The problem at this site is mixed chemistry. The target, a NADAR domain-containing protein from Cyanobacteriota, presents arginines and lysines interspersed with acidic residues and tyrosines, many of them on loops. A binder has to cover that surface while compensating the charged groups it takes out of water.

Target sequence: MAIYFYKADQPYGCFSNFSPHPVTIDGKQWPTVEHYYQAHKLLGTPDQPLMEMIRQVATPEEAAAIGRDRARTIRADWKTAKRSVMWRGVLTKFLTHLDLQQTLLKTGEEWLIEDSPRDYYWGCGKDGSGQNELGKMLMQVRTQIRNEISQTQRDRID

The starting design, a 94-residue helical minibinder: MSNNKKKGEKLTKEEIKFLLRFLVEDEESLNKIIKEANKMPLSKALNYVEEIILEAGGHVGDRDNWPKEVRKKYDKADKEAKKFIKELKKRAKQ

All structures and binding changes here are computed, and none has been checked by experiment. Every edit is to the binder, and each mutant is compared with the baseline, meaning the best design so far.

## Mutant 1: E36K

Binder Glu36, in helix 2, sits near a like charge, target Asp127. When E36K is modeled, the stability of the complex is essentially unaffected. The lysine only grazes Asp127, and binder Tyr74 loses its packing on target Ala65. Without a real salt bridge, the reversal probably gains little. The starting design remains the baseline.

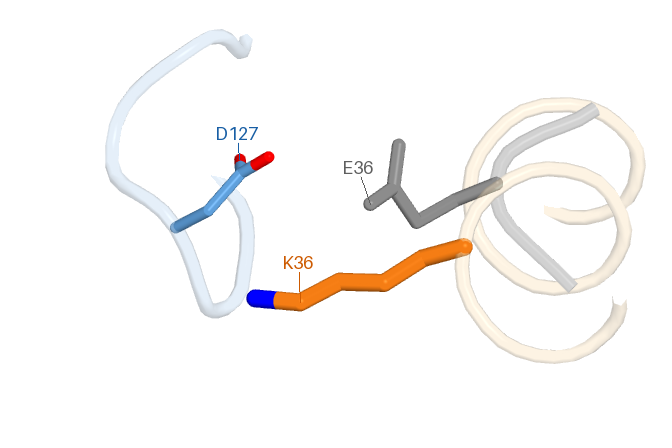
E36K beside target Asp127, with the old side chain in gray, the new one in orange and the target's residues in blue. Throughout, dashed lines are the polar contacts of just the one model drawn; the text counts only contacts that most of the models share.

## Mutant 2: R21E

Arg21, in the binder loop before helix 2, lies against target Arg70. When R21E is introduced, predicted binding improves. Glu21 finds no lasting partner, but binder Phe22 now rests on target Ala65 and Asp69, and binder Asp26 pairs with target Lys82, although some other packing is lost. The gain may come from how the loop settles once the arginines no longer meet. R21E is carried forward.

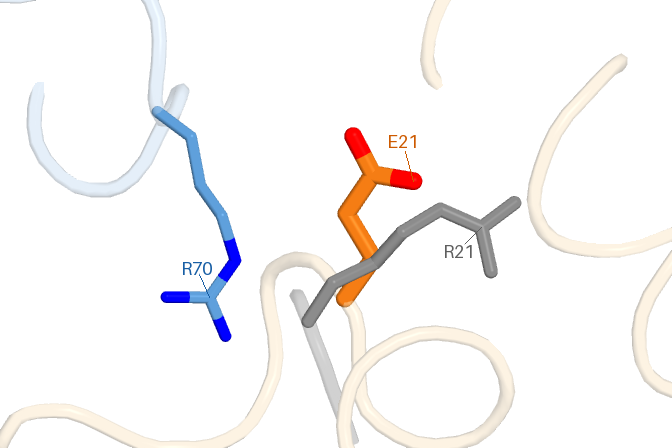
R21E shown with target Arg70.

## Mutant 3: E28A

Glu28, in binder helix 2, only brushes target Tyr120, Tyr121 and Gln131. E28A gives a worse predicted binder, with no reliable placement on the target. Such light contacts don't explain the loss, though the negative charge may matter at longer range. Glu28 stays.

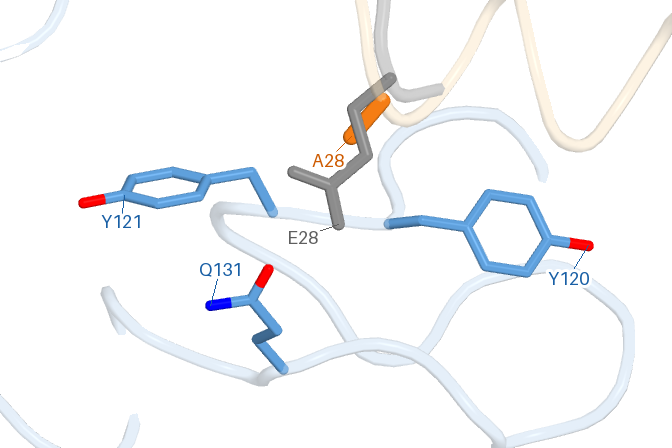
E28A with target Tyr120, Tyr121 and Gln131.

## Mutant 4: K32E

Lys32, one turn further along binder helix 2, leans on target Tyr120. With K32E, computed binding improves over the baseline. Glutamate keeps that packing, while binder Glu55 switches its salt bridge from target Lys126 to Arg118 and loses a backbone hydrogen bond with target Lys7. Since the local contact persists, the benefit plausibly lies in charge balance. K32E joins the baseline.

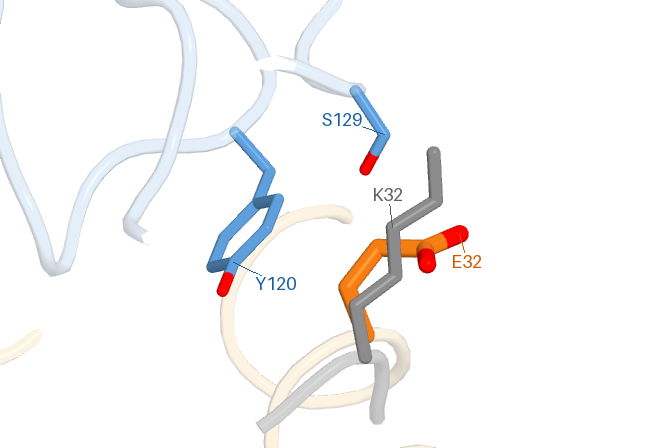
K32E near target Tyr120 and Ser129.

## Mutant 5: I33Y/V70M

Binder Ile33, in helix 2, skims target Arg118 and Tyr120, while Val70, in helix 4, rests on target Ile66. As far as predicted binding goes, I33Y/V70M is highly detrimental, and no trustworthy pose emerges. Both replacements are larger, so crowding is plausible, but either could be responsible. Neither is kept.

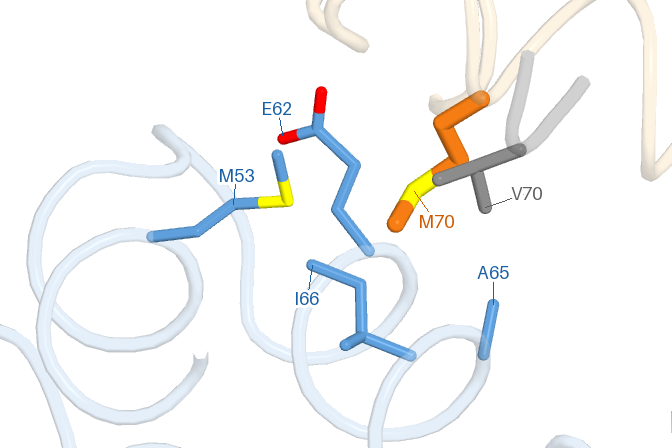
V70M among target Met53, Glu62, Ala65 and Ile66.

## Mutant 6: K17W/K73Q

Binder Lys17, in helix 1, hardly reaches target Arg70, whereas Lys73, in helix 4, forms a salt bridge with target Asp69. K17W/K73Q sharply weakens modeled binding and leaves the binder's position uncertain. Neutral glutamine cannot preserve the ion pair, but the bulky tryptophan may share the blame. Both lysines stay.

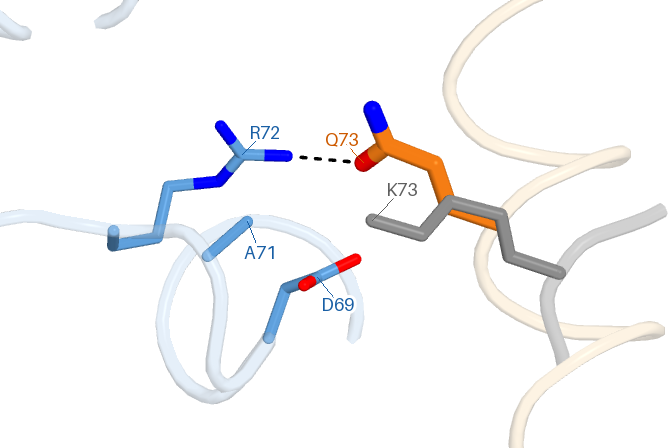
K73Q with target Asp69, Ala71 and Arg72.

## Mutant 7: E36K

The baseline now carries R21E/K32E, and binder Glu36 still faces target Asp127. When E36K is modeled here, the complex is strongly destabilized.

Locally the lysine looks good: it pairs with target Asp127, hydrogen bonds to Ser129 and lies against Tyr120. However, the binder shifts, so its Glu55 loses the salt bridge to target Arg118 and its Glu25 loses packing against target Tyr37. Those costs may outweigh the gains, and the edit is dropped.

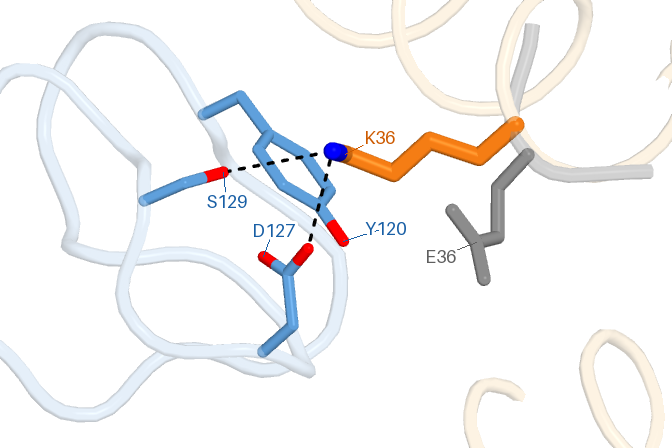
E36K with target Tyr120, Asp127 and Ser129.

## Mutant 8: E21N

In the current baseline, binder Glu21 lies near another acid, target Asp69. When E21N is introduced, predicted binding declines steeply, and the complex has no dependable geometry. The contacts don't explain this, since removing a repulsion ought to help. Simply lacking arginine here is apparently not enough. The baseline keeps Glu21.

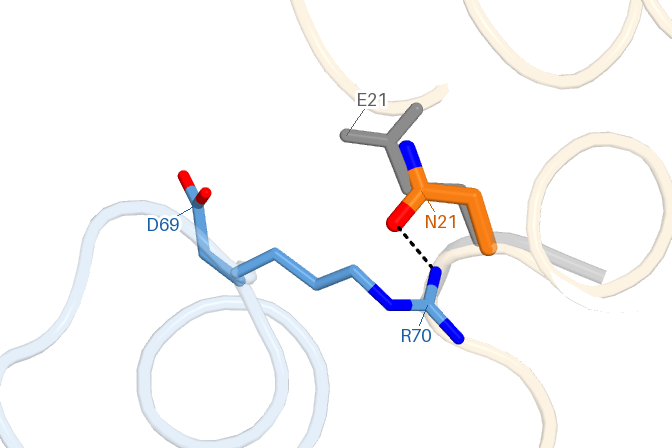
E21N beside target Asp69 and Arg70.

## Mutant 9: E36K/Y48F/G57K

Binder Glu36 again neighbors target Asp127. In binder helix 3, Tyr48 hydrogen bonds to target Tyr120 and rests on Lys126, while Gly57 has no consistent partner. E36K/Y48F/G57K makes a better predicted binder and becomes the baseline.

Lys36 engages target Asp127, Ser129 and Tyr120 as in mutant 7. Phe48 keeps the packing without the hydrogen bond, and Lys57 makes no stable contact. Binder Leu23 also gains a backbone hydrogen bond to target Arg68. Because E36K alone fares badly on the same baseline, one or both companions must matter. Losing the hydroxyl might give Lys36 room around target Tyr120, or replacing glycine might steady helix 3.

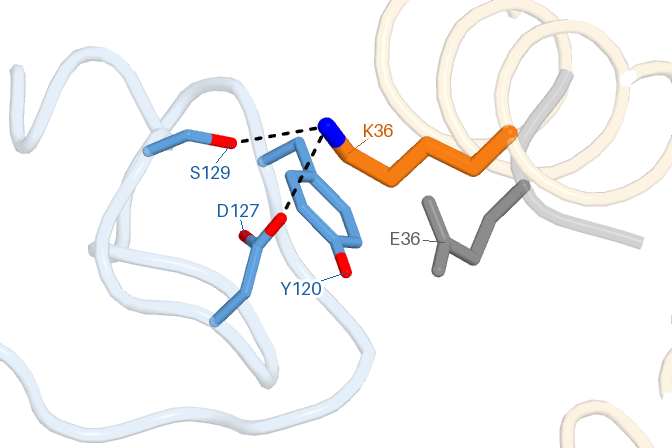
The E36K edit of this mutant, with target Tyr120, Asp127 and Ser129.

## Mutant 10: D26W/E55L/Y74V

Binder loop residue Asp26 pairs with target Lys82, close to target Asp119. Binder Glu55, in helix 3, contacts target Pro117, and Tyr74, in helix 4, grazes target Ala65. With D26W/E55L/Y74V, computed binding deteriorates greatly, with no convincing docked arrangement. Replacing acids with hydrophobic groups near basic target residues is a likely cost, though the edits can't be separated. All are discarded.

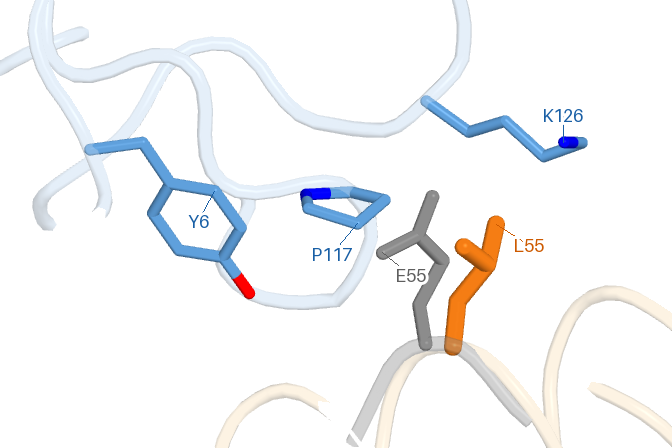
E55L laid onto the earlier design's pose, with target Tyr6, Pro117 and Lys126.

## Mutant 11: F48E

Binder Phe48 lies along target Lys126. For predicted binding, F48E is neutral. Glu48 forms a salt bridge with that lysine, while binder Glu51 stops packing against it. Lysine offers both a hydrocarbon stem and a charged tip, so this looks like an even trade between ways of holding it. Phe48 stays in the baseline.

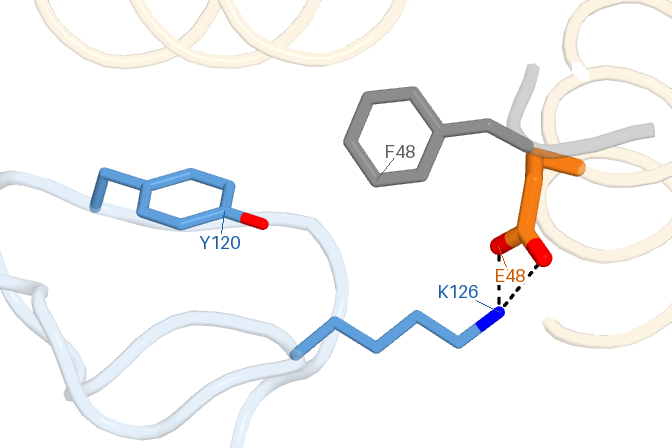
F48E with target Tyr120 and Lys126.

## Mutant 12: L23Y/V24H/L30D

In the binder loop, Leu23 makes backbone hydrogen bonds to target Arg68 and Arg118, which Val24 only brushes. Leu30, in binder helix 2, has no regular target contact. L23Y/V24H/L30D greatly weakens predicted binding and is dropped.

Tyr23 and His24 merely skim target Arg68, and the backbone bonds disappear. Binder Glu25 also loses its hold on target Tyr37 and Lys41. Side-chain edits can break backbone contacts by reshaping a loop, which may be happening here. Asp30 could also disturb the binder's own fold.

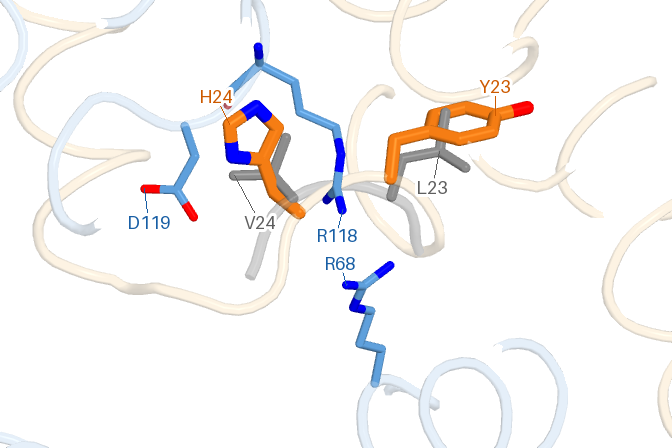
L23Y/V24H with target Arg68, Arg118 and Asp119.

## Mutant 13: F48P

Binder Phe48 meets target Lys126 from within helix 3. When F48P is modeled, the complex is severely destabilized and has no well-defined pose. Glutamate is tolerated here, so losing the ring is an unlikely cause. More probably proline, which lacks a backbone amide hydrogen, disrupts the helix. The baseline stands.

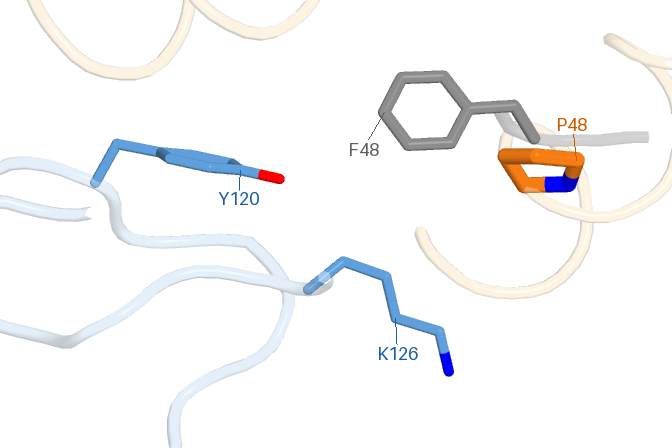
F48P near target Tyr120 and Lys126.

## Mutant 14: E21N/G58A

Binder Glu21 now rests against target Arg70, and Gly58, in helix 3, has no steady partner. When E21N/G58A is introduced, predicted binding improves, and both edits are carried forward.

Asn21 keeps the packing and adds a hydrogen bond to the backbone of target Arg70, while binder Leu23 gives up its bond to target Arg68. Ala58 stays out of the interface but may stiffen the helix. Given mutant 8, asparagine's value seems to depend on G58A, the edits from mutant 9, or both.

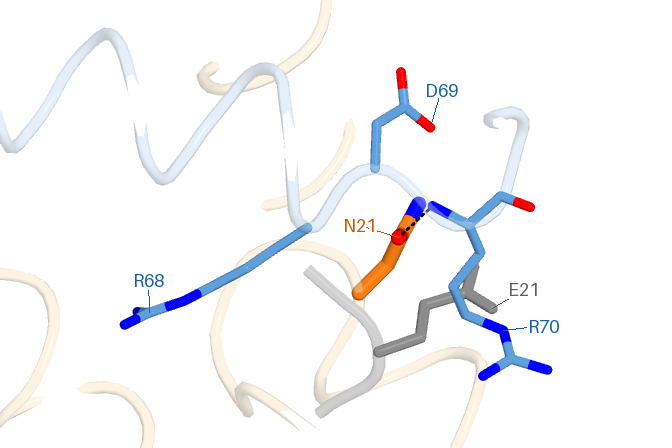
E21N with target Arg68, Asp69 and Arg70.

## Mutant 15: E25L/E28D/I52W

Binder loop residue Glu25 hydrogen bonds to target Tyr37 and Gln38 and forms salt bridges with Lys41 and Arg68. Binder Glu28 now pairs with target Lys82 and lies on Tyr121, while Ile52, in binder helix 3, touches target Arg118. E25L/E28D/I52W yields a far worse predicted binder that cannot be placed with confidence. Leucine can't sustain the polar network, aspartate has less reach, and tryptophan adds bulk, so any could contribute. None is kept.

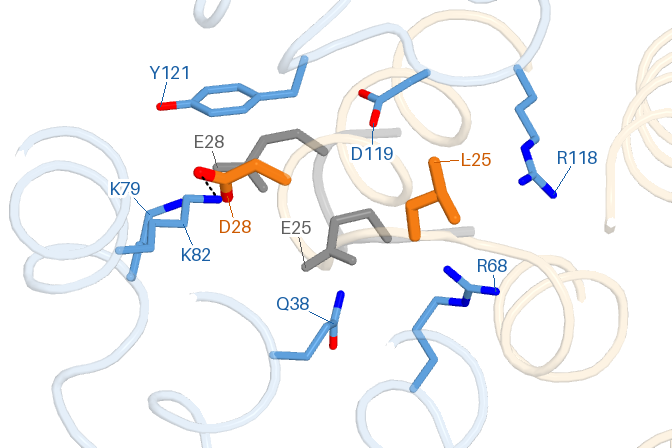
E25L/E28D with target residues including Gln38, Arg68, Lys82 and Tyr121.

## Mutant 16: E25W

This edit isolates binder Glu25, the partner of target Tyr37, Gln38, Lys41 and Arg68. With E25W, modeled binding deteriorates sharply versus the baseline. Tryptophan lies against target Arg68 and Arg118, but the glutamate's hydrogen bonds and salt bridges are gone. Packing appears to be a poor substitute for a carboxylate among these donors and positive charges, even with target Glu34 nearby. Glu25 stays.

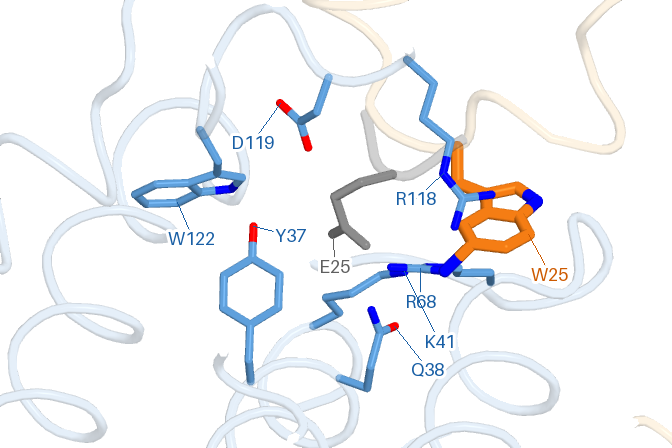
E25W with target residues including Tyr37, Gln38, Lys41, Arg68 and Arg118.

## Mutant 17: V24Q/S29F/W66K

Binder Val24 lightly touches target Arg68 and Arg118. Ser29, in binder helix 2, hydrogen bonds to target Asp119 and the backbone of Tyr120 and Tyr121. Binder loop residue Trp66 covers target Glu61, Glu62 and Ala65. For computed binding, V24Q/S29F/W66K is very detrimental, leaving no credible pose. Phenylalanine probably fits badly where a small hydroxyl meets backbone, and lysine lacks tryptophan's broad face, but no edit is tested alone. The baseline is unchanged.

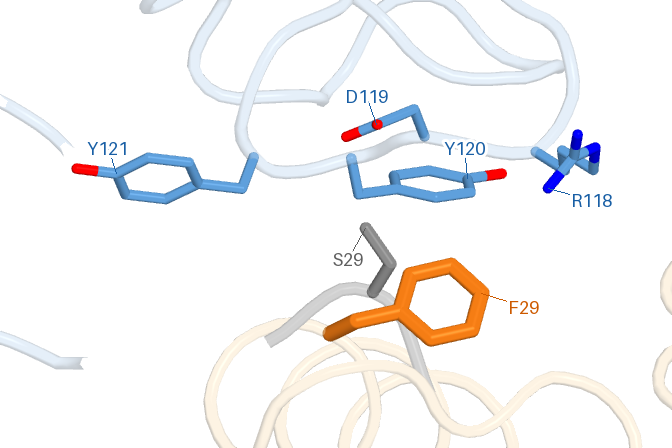
S29F with target Arg118, Asp119, Tyr120 and Tyr121.

## Mutant 18: E25V/E55M

Binder Glu25 holds its network around target Lys41 and Arg68. Binder Glu55 hydrogen bonds to target Tyr6, rests on Pro117 and pairs with Arg118. E25V/E55M drastically weakens predicted binding, and the binder's placement becomes unreliable. Losing Glu25 could be enough, as mutant 16 suggests, so the cost of E55M is unclear. Neither edit is kept.

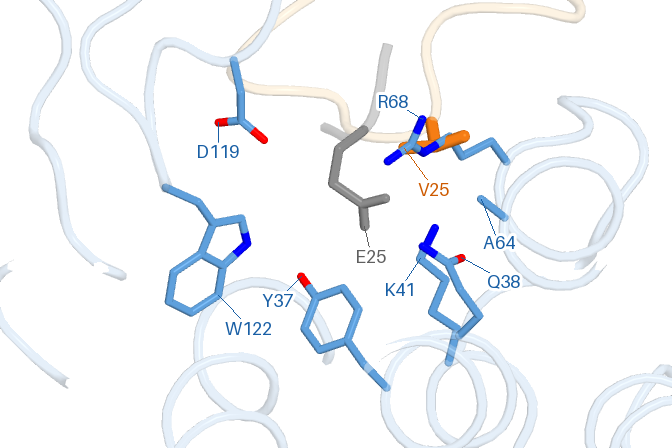
E25V laid onto the earlier design's pose, with target residues including Tyr37, Gln38, Lys41 and Arg68.

## What this target wants

The best design is mutant 14, which carries R21N/K32E/E36K/Y48F/G57K/G58A relative to the start. It is predicted to bind far better than the starting design, with a confidently modeled interface.

Final sequence: MSNNKKKGEKLTKEEIKFLLNFLVEDEESLNEIIKKANKMPLSKALNFVEEIILEAKAHVGDRDNWPKEVRKKYDKADKEAKKFIKELKKRAKQ

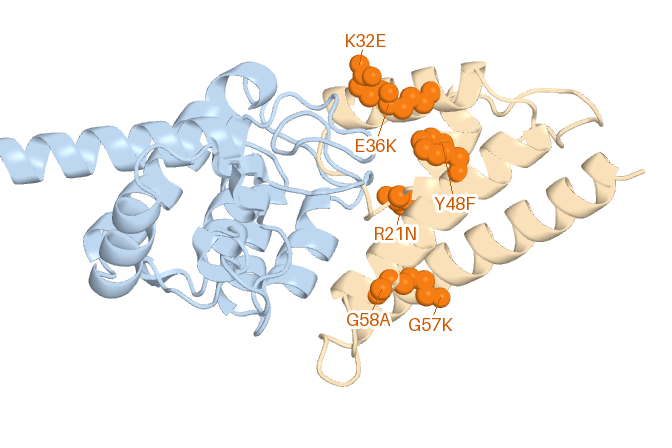
The whole final complex, with the target in pale blue, the binder in pale orange and side chains that differ from the start as orange spheres.

The predictions most clearly favor glutamate at binder position 25, facing target Tyr37, Gln38, Lys41 and Arg68. Single edits also support glutamate at binder positions 28, near target Lys82, and 32, against target Tyr120. Binder position 48 accepts either phenylalanine or glutamate beside target Lys126.

Other preferences rest on modeled contacts and combined edits, so they are less certain. They include acids at binder positions 26 and 55 for target Lys82 and Arg118, and a small hydrogen-bonding residue at 29. Binder Trp66 and Val70 supply packing, and Lys73 pairs with target Asp69. Binder Asn21 and Lys36 are favored only in combination, each arriving alongside the replacement of a helix 3 glycine.

The predictions argue against trading paired acids for hydrophobic groups, putting proline at position 48, and probably adding bulk at close contacts or reshaping the loop around binder Leu23. They favor a new salt bridge only when the rest of the interface can accommodate it.